User: The target is a bacterial VRR-NUC domain-containing protein.

Target sequence: MNLGEYQHCVCRKMGNTQAHCLGEYTLGEQGKQVRLTPKTGERGVAIVLDGCVLRDNQPKCDGLFLWQGNQRHAAVLVELKGAGDIPHAFEQLAYVKRHRAEYRQLVACLEEEARGRVEEKAVVVTNGLLPKPEQERLENHHGIRVMAVIHCEASSPIPEIRDYL

Starting nanobody sequence: QVQLVESGGGMVQPGGSLRLSCAASGFTFRYSFMSWVRRAPGKGPEWVSTILSSGGYIDYADSVKGRFTISRDNAKNTLYLQMNSLKPEDTALYYCAKESNYKPGEYDYWGQGTQVTVSS

Modelled complex:
């Protein structure tokens, strides 16, 4: 997948220079991790946003997965958040989706390669909890689909989010 | 039913100050990105400022930066604009607007506006 000027922000199997890259398909920060592993016949990339694609002082989120399946394609924004700040995560995700041109460019790269519509989603990885009705309320008010709010602590297995697609 | 009601406009001399308020109802104000937009006589809408739902990030048009301060009180469902060092070119009808959840730079709801006139 050609991401142009942002290609250096893609996580690799080896030789990663970005602290958020914990593997080719794994993003993490301070004990919170998340993975989107493509199956045979699919393509996927994990992209560092905070500190690579997004460098100014405007609102940001941590990373992005781009996933190309057989007939479905997705961009999944990633926010790794402490327990008490989950509503702020939704605000940051909404801002990036609506106002960050860098995000639009990355989605456009996938749209052009896939020659099709890209589903735009997000995941929040946290050591807190969010009841489903509150999640739905936040999604509706911010205009963003959060496919999962995943509980993760440092000792937890790495959450795989492909199953939520 | 959504309502946005602006107030606090008026006539003021150059260099003066005004504080605008916008009372919001009929939607969840604390989750909404809110903006002030103004329309000068004979001109189209001009974005003035945006404040995110928590108040944690604020942006201004260059023409008002340093003179205007946007704020919000989520407990009172109220948006504010403090306007200092007013100039004749600030003369406009000022609208409180709720940003679209889906299209950046578009607004789902607008108030009727409050007139600000800066004249000697």
């Amino acid at each position: 997948m050609n991401l142009g000027e942002y290609q250096h922000c893609v996580c690799r199997k080896m030789g990663n220079t970005q602290a958020h890259c914990l593997g080719e398909y794994t993003l993490g920060e301070q004990g919170k991790q998340v993975r989107l592993t493509p199956k045979t016949g699919e393509r996927g990339v994990a992209i560092v946003l905070d500190g690579c694609v997004l460098r100014d002082n405007q609102p940001k989120c941590d990373g992005l997965f781009l996933w190309q399946g057989n007939q479905r394609h997705a961009a999944v924004l990633v926010e790794l958040k402490g327990a008490g700040d989950i509503p702020h995560a939704f605000e940051q995700l909404a801002y990036v989706k609506r106002h960050r041109a860098e995000y639009r460019q990355l989605v456009a790269c996938l749209e052009e390669e896939a020659r099709g519509r890209v589903e735009e989603k997000a995941v929040v990885v946290t050591n807190g909890l969010l009841p489903k009705p509150e999640q739905e309320r936040l999604e509706n008010h911010h205009g963003i689909r959060v496919m999962a709010v995943i509980h993760c602590e440092a000792s937890s297995p790495i959450p795989e989010i492909r199953d939520y697609l | 039913q959504v309502q946005l009601v602006e107030s606090g406009g008026g006539m003021v001399q150059p260099g003066g100050s005004l504080r605008l308020s916008c009372a919001a109802s009929g939607f969840t104000f604390r989750y909404s990105f809110m903006s002030w937009v103004r329309r000068a006589p004979g001109k189209g809408p001009e974005w003035v400022s945006t404040i995110l739902s928590s108040g944690g990030y604020i942006d201004y048009a260059d023409s008002v930066k340093g003179r205007f301060t946007i704020s919000r009180d989520n407990a009172k469902n109220t948006l504010y604009l403090q306007m200092n060092s007013l100039k004749p070119e600030d003369t406009a009808l000022y609208y409180c607007a709720k940003e679209s959840n889906y299209k950046p730079g578009e607004y789902d709801y607008w108030g009727q506006g409050t007139q600000v006139t800066v004249s000697s």

All structures and binding outcomes here are computed predictions, not measurements.

The first round makes S54R and S100D in the binder, numbering sequentially along each chain. What happens?

Advisor: Binder S54 hydrogen-bonds to target E91 through both backbone and side chain, while S100 only grazes target R98. The variant ranks far worse and is dropped. It has no reliable predicted pose, so there are no new contacts to read. Arginine may be too bulky to take over the serine's role, but either replacement could be responsible.

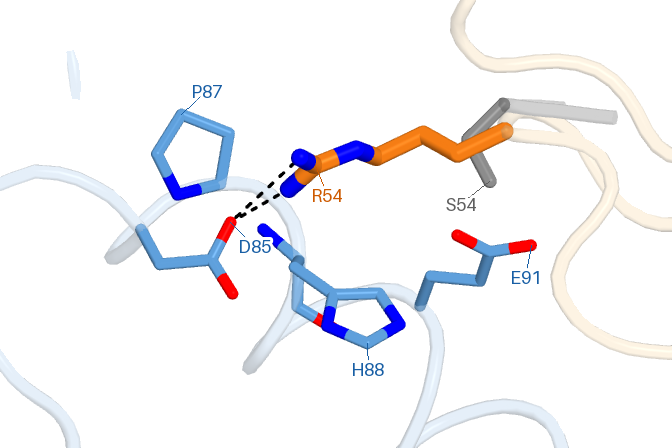
S54R beside target D85, P87, H88 and E91, with the old side chain gray, the new one orange and target residues blue. Each close-up shows one of several predicted models, with close polar atoms joined by dashes; the discussion ignores those that don't recur across predictions.

User: What about N101P, in CDR3?

Advisor: Binder N101 hydrogen-bonds through its backbone to target R98, bonds to the backbones of target N140 and H141, and rests against H142. The predicted effect is positive, and this variant becomes the parent sequence for the next round. Proline keeps the H142 contact without those hydrogen bonds. Its ring restricts the backbone, which may hold the loop in a shape that suits the target.

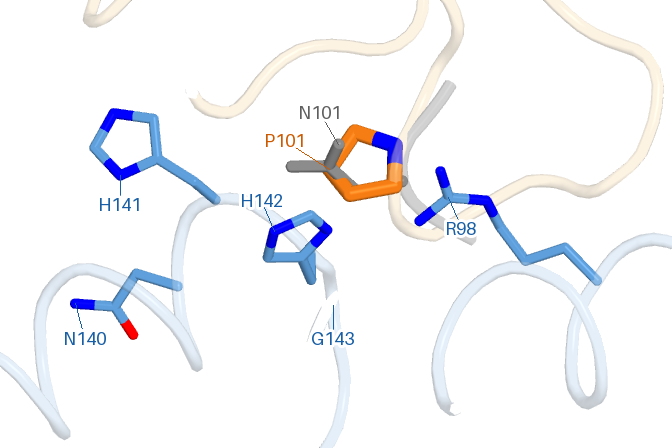
N101P with target R98, N140, H141, H142 and G143.

User: How do S53R and S100W fare on that parent sequence?

Advisor: Binder S53 holds target E91 with backbone and side-chain hydrogen bonds, and S100 brushes target R98. Together the replacements rank far worse and are discarded. The complex cannot be modelled with confidence. Crowding is plausible when two serines become large residues, though their separate effects are unknown.

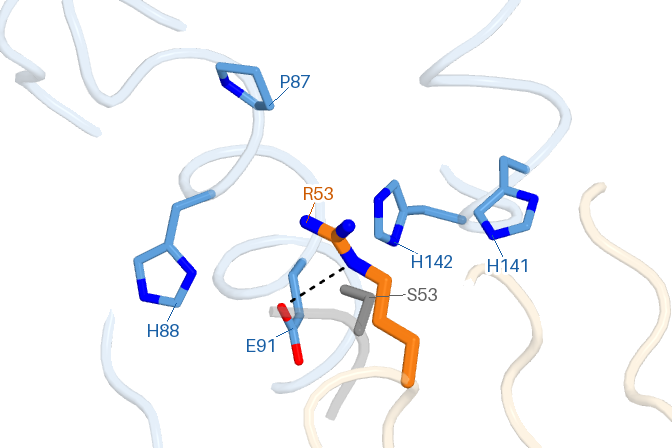
S53R with target P87, H88, E91, H141 and H142.

User: And L52I with I58K, both in CDR2?

Advisor: Binder L52 lies against target E91 and Y95, whereas I58 has no consistent target contact. This pair ranks better, so both enter the parent sequence. I52 touches the same residues as leucine did, K58 makes no stable contact, and binder F33 gains a contact with target H99. A subtle repacking may help, but the contacts do not show which replacement matters.

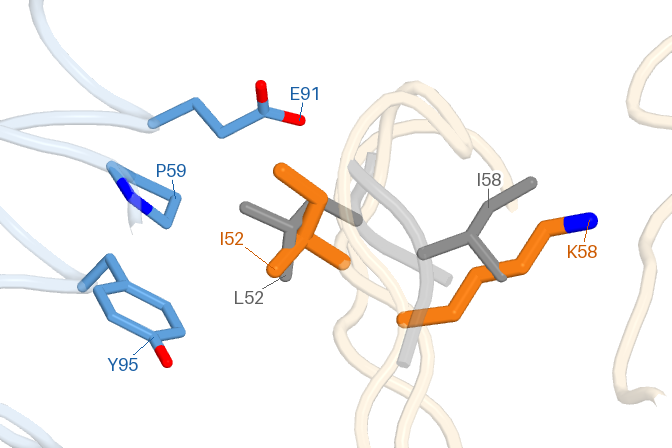
L52I and I58K with target P59, E91 and Y95.

User: What does P104A do?

Advisor: In the current parent sequence, binder P104 only skims target R98. Alanine has a positive predicted effect and is carried forward. A104 sits against target R98 and H99, and the backbone of binder S100 gains a hydrogen bond to R98, although binder Y102 loses one to the backbone of target N140. Removing the ring probably lets this part of CDR3 settle closer to the target helix.

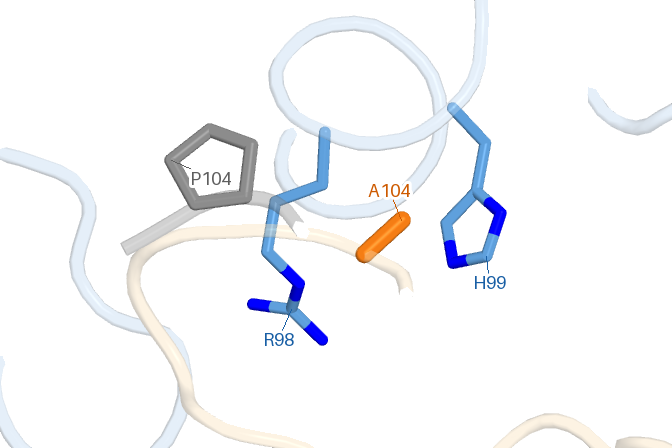
P104A with target R98 and H99.

User: The next round pairs S53Y with S100G. How does it rank?

Advisor: Binder S53 has its two hydrogen bonds to target E91, and S100 now has its backbone bond to target R98. The pair ranks far worse, leaving the parent sequence unchanged. No dependable pose emerges. Tyrosine may not fit beside E91, and glycine may loosen CDR3, but neither is tested alone.

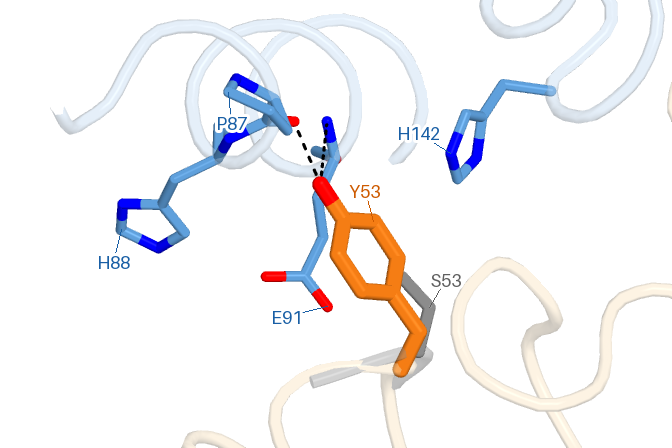
S53Y with target P87, H88, E91 and H142.

User: What about S54I on its own?

Advisor: Binder S54 offers both its backbone and its hydroxyl to target E91. The predicted effect is strongly negative, so serine stays. I54 makes no lasting contact with the target. A branched hydrocarbon cannot hydrogen-bond to a carboxylate, and the backbone bond disappears too, suggesting that this position needs a small polar side chain.

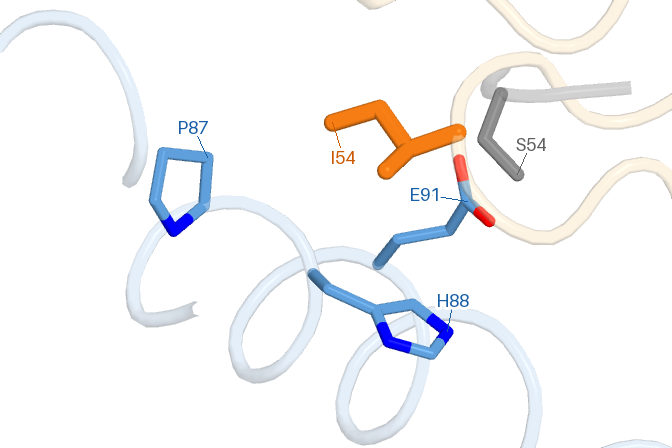
S54I with target P87, H88 and E91.

User: What follows from I52L together with G105Y?

Advisor: Binder I52 contacts target E91 and Y95, while G105 has no regular partner on the target. The variant ranks better and becomes the parent sequence. The restored L52 touches target P59 as well as E91 and Y95, and Y105 lies against target H99. In CDR1, binder Y31 gains a backbone hydrogen bond to target H142, F33 gains packing against that histidine, and T28 now bonds to target H141 through its backbone instead of its side chain. The added aromatic contact is a plausible benefit, but the two replacements cannot be credited separately.

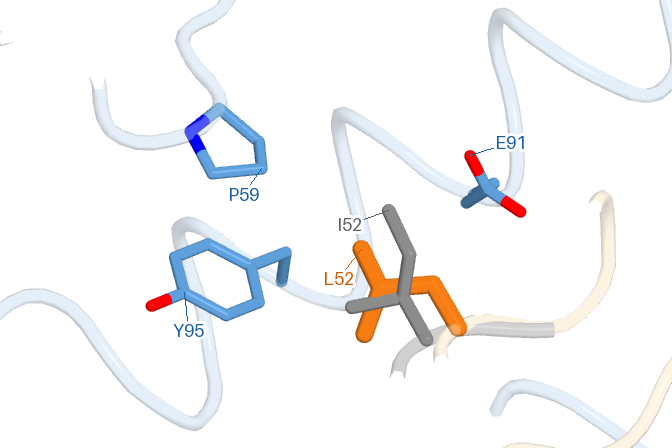
I52L with target P59, E91 and Y95.

User: How about Y57I and Y105Q?

Advisor: Binder Y57 spans target Q58, P59 and Y95, and Y105 meets target H99. Replacing both ranks far worse, and the tyrosines are retained. I57 reaches only P59, Q105 has no stable contact, and binder F33 loses target Y95. The backbone bonds from binder T28 and Y31 also go, though T28 regains its side-chain bond. The likely cost is the loss of broad ring surfaces at one or both positions.

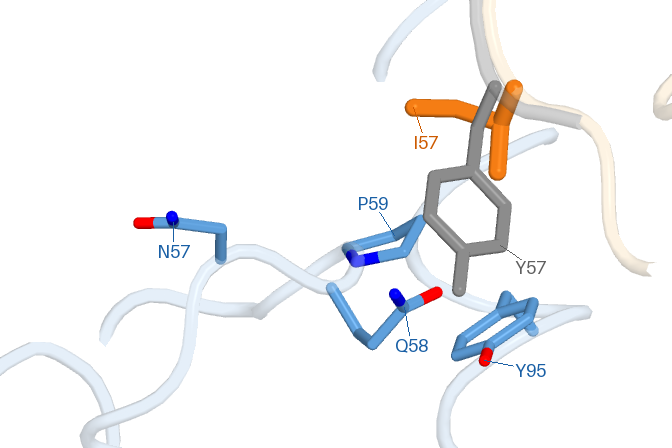
Y57I with target N57, Q58, P59 and Y95.

User: What is predicted for A104I?

Advisor: Binder A104 nestles against target R98 and H99. Isoleucine has a strongly negative predicted effect and is not kept. I104 touches only H99. Further away, binder Y31 loses its contact with target R137 and its backbone bond to H142, while binder T28 returns to a side-chain bond. The extra bulk may shift the whole binder enough to disturb CDR1.

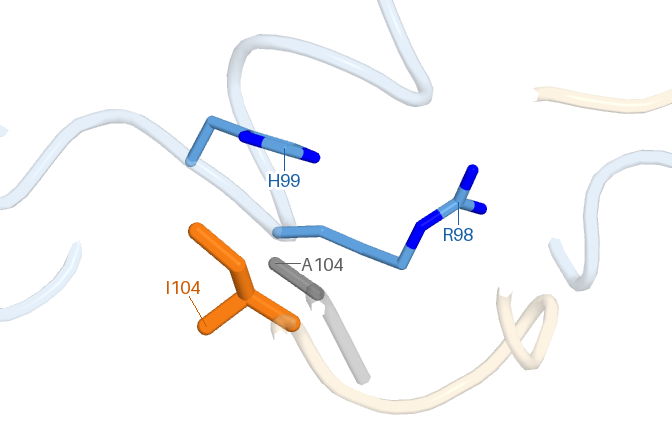
A104I with target R98 and H99.

User: And A104S combined with Y57M?

Advisor: Binder A104 contacts target R98 and H99, and Y57 covers target Q58, P59 and Y95. This combination ranks far worse than the parent sequence and is set aside. S104 keeps both contacts and adds a hydrogen bond to the R98 backbone, but M57 misses Q58. Binder Y105 also loses target H99, and binder F33 loses target H142. The added bond apparently does not make up for the lost packing, whichever replacement causes it.

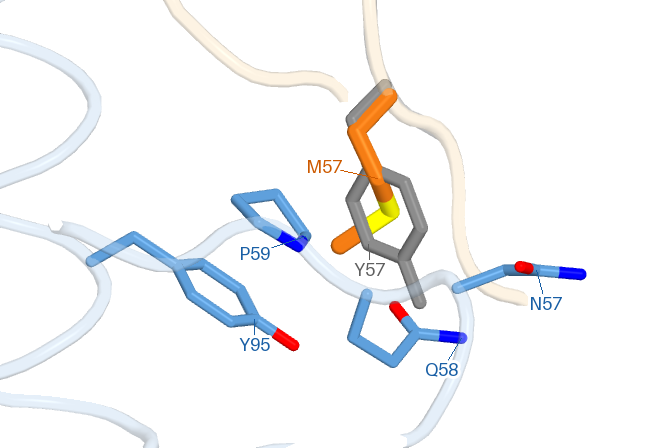
Y57M with target N57, Q58, P59 and Y95.

User: What happens with F33N and G55L?

Advisor: Binder F33 sits among target E91, Y95, R98 and H142, while G55 makes only glancing contact with E91. The predicted effect is strongly negative, and neither is adopted. The binder can no longer be placed reliably. Asparagine would remove a central hydrophobic surface, and leucine could strain a turn that relies on glycine's flexibility.

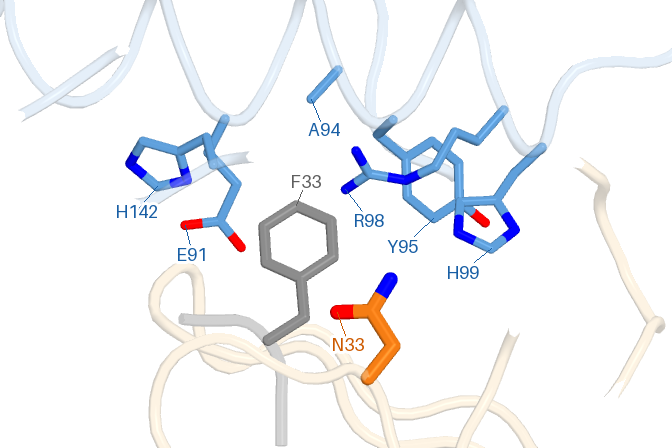
F33N with target E91, A94, Y95, R98, H99 and H142.

User: What about F33W with L52F?

Advisor: Binder F33 and L52 share target E91 and Y95, with F33 also reaching target R98 and H142, and L52 reaching target P59. The variant ranks far worse, so the parent sequence stands. There is no trustworthy pose to inspect. Enlarging two side chains that meet the same patch may overfill it.

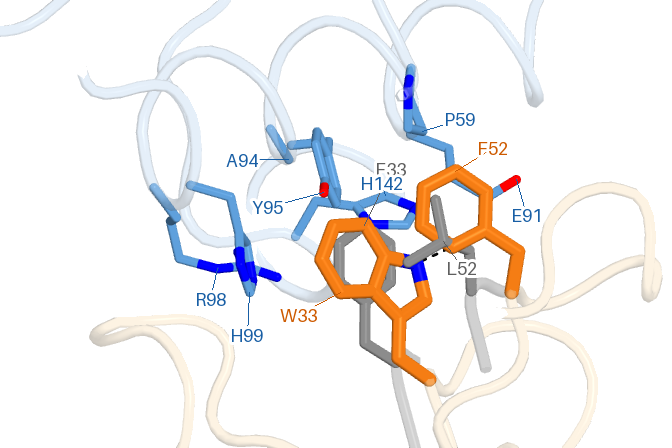
F33W and L52F with target P59, E91, A94, Y95, R98, H99 and H142.

User: How does a round with S53K and S54R turn out?

Advisor: Both binder serines bond to target E91 through backbone and hydroxyl. Their replacement ranks far worse and is rejected. The prediction settles on no reliable arrangement. Although positive charges can pair with glutamate, these long side chains probably cannot reproduce the serines' compact hydrogen-bond geometry.

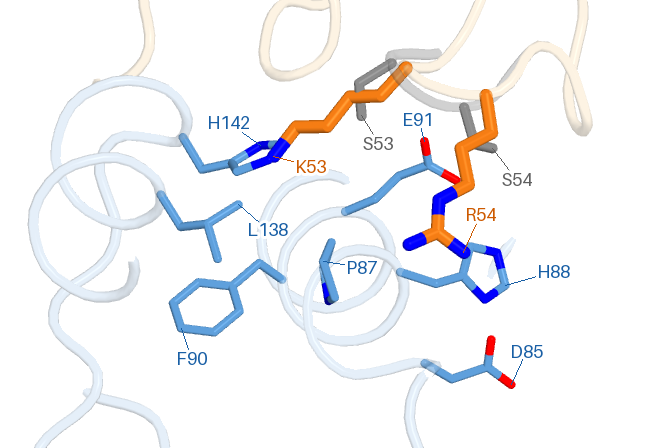
S53K and S54R laid onto the parent sequence's pose, with target D85, P87, H88, F90, E91, L138 and H142.

User: And Y31K with F33T, in CDR1?

Advisor: Binder Y31 contacts target P87, E134, R137, L138 and H141, with a hydrogen bond to E134 and a backbone bond to H142. Binder F33 lies against target E91, Y95, R98 and H142. The predicted effect is strongly negative, so both aromatics remain. The variant's placement is too uncertain to assign contacts. Lysine and threonine probably cannot cover the surface those rings occupy, though each one's share is unresolved.

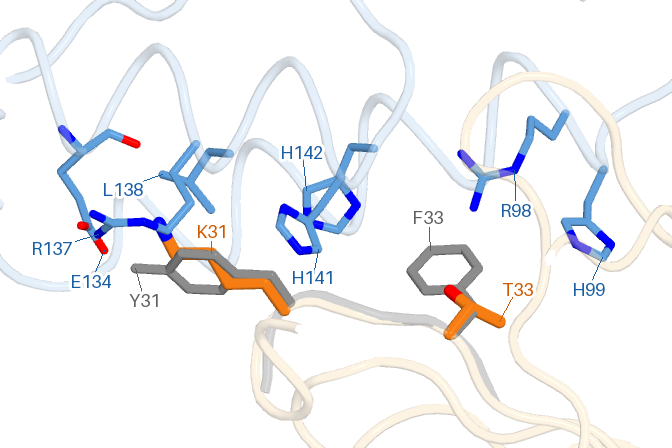
Y31K and F33T laid onto the parent sequence's pose, with target R98, H99, E134, R137, L138, H141 and H142.

User: What do L52F and P101N do together?

Advisor: Binder L52 touches target P59, E91 and Y95. Binder P101 rests on target H142 and, in this parent sequence, has a backbone hydrogen bond to target R98. The pair ranks far worse and is dropped. No credible pose is found. Since the starting design has a defined pose with N101, and both variants containing F52 lack one, crowding by phenylalanine is a reasonable suspicion, though it is never isolated.

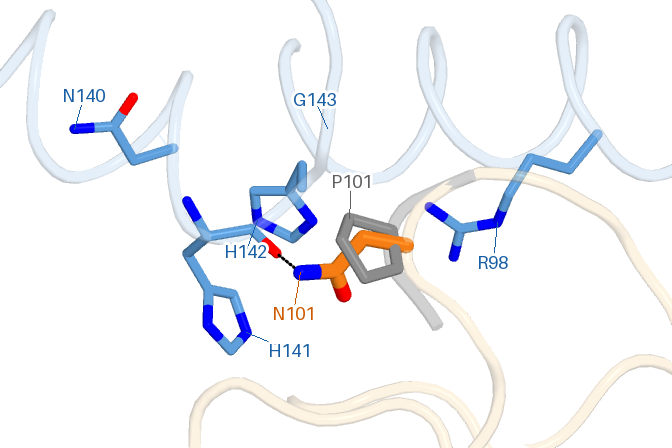
P101N with target R98, N140, H141, H142 and G143.

User: What about P101D alone?

Advisor: Binder P101 again starts with its contact to target H142 and its backbone bond to R98. Aspartate ranks far worse, so proline stays. D101 keeps the R98 bond but touches target H141 instead of H142. Binder T28 loses its backbone bond to H141, and binder Y105 loses target H99. A more flexible loop, or the cost of partly burying a charge, could explain this.

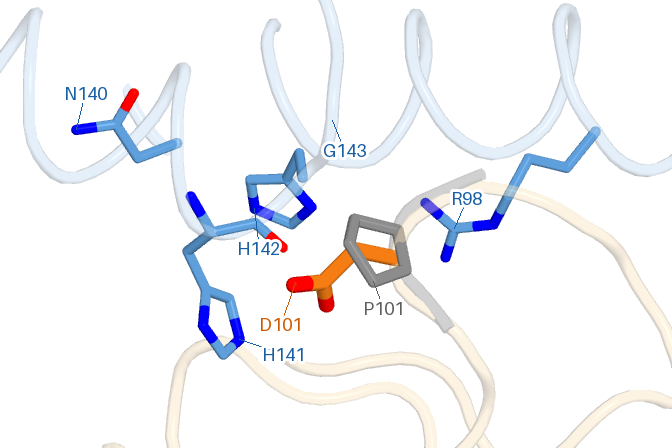
P101D with target R98, N140, H141, H142 and G143.

User: How do T28A and Y102F compare with the parent sequence?

Advisor: Binder T28 touches target R137 and H141 and bonds to H141 through its backbone, while Y102 just brushes target R98. The predicted effect is negative, and neither is carried forward. A28 keeps only the packing against H141, and F102 remains marginal. Binder Y31 loses its hydrogen bonds to target E134 and H142, and binder F33 loses its H142 contact. Threonine may help seat CDR1, although a contribution from Y102F cannot be excluded.

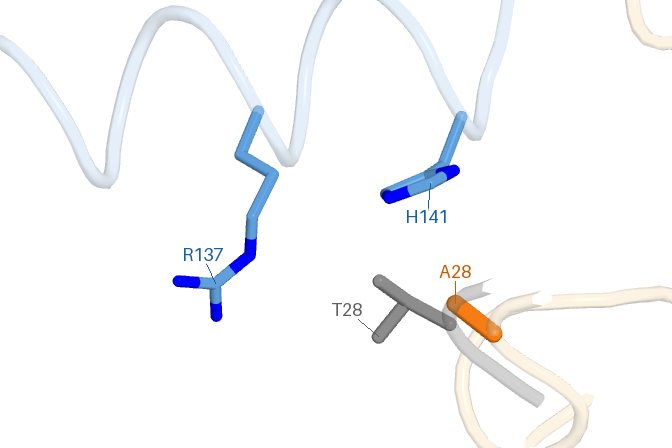
T28A with target R137 and H141.

User: Which design ranks best overall?

Advisor: The parent sequence from round eight, which ranks far better than the start and has a confidently predicted interface. It carries I58K, P104A, G105Y and N101P, with position 52 back at leucine.

Its sequence is: QVQLVESGGGMVQPGGSLRLSCAASGFTFRYSFMSWVRRAPGKGPEWVSTILSSGGYKDYADSVKGRFTISRDNAKNTLYLQMNSLKPEDTALYYCAKESPYKAYEYDYWGQGTQVTVSS

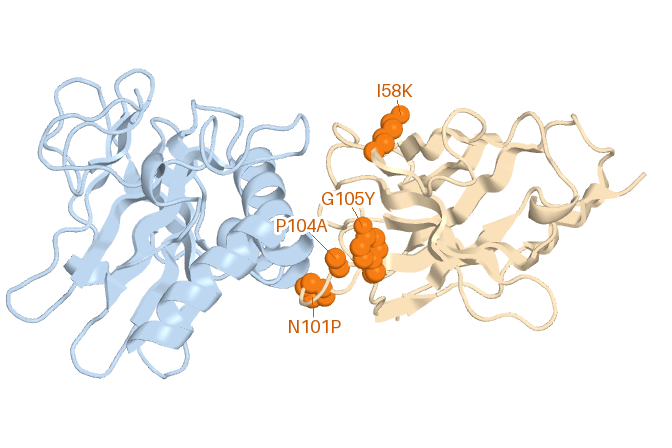
The whole final complex, with the target pale blue, the binder pale orange and side chains that differ from the start as orange spheres.

User: What does this target want from a binder?

Advisor: The predictions favor small hydrogen-bonding side chains at binder positions 53 and 54, where two serines hold target E91. Around them, they favor binder F33, an aliphatic residue at 52 and Y57 to cover target Y95 and its neighbors. On the target helix running through E134 and H142, binder Y31 supplies a broad ring and hydrogen bonds, supported by T28. Binder R30 and E99 form modelled salt bridges with target E134 and R98, respectively, though neither is varied.

In CDR3, the predictions favor proline at 101 against target H142, a small alanine at 104 against target R98 and H99, and probably tyrosine at 105 against H99. They disfavor isoleucine at 54 or 104 and aspartate at 101, each tested alone. Paired replacements give less specific warnings against putting long or bulky residues in place of the serines at target E91, even with a complementary charge, against enlarging binder positions 33 and 52, and against removing the rings at 31, 33 and 57.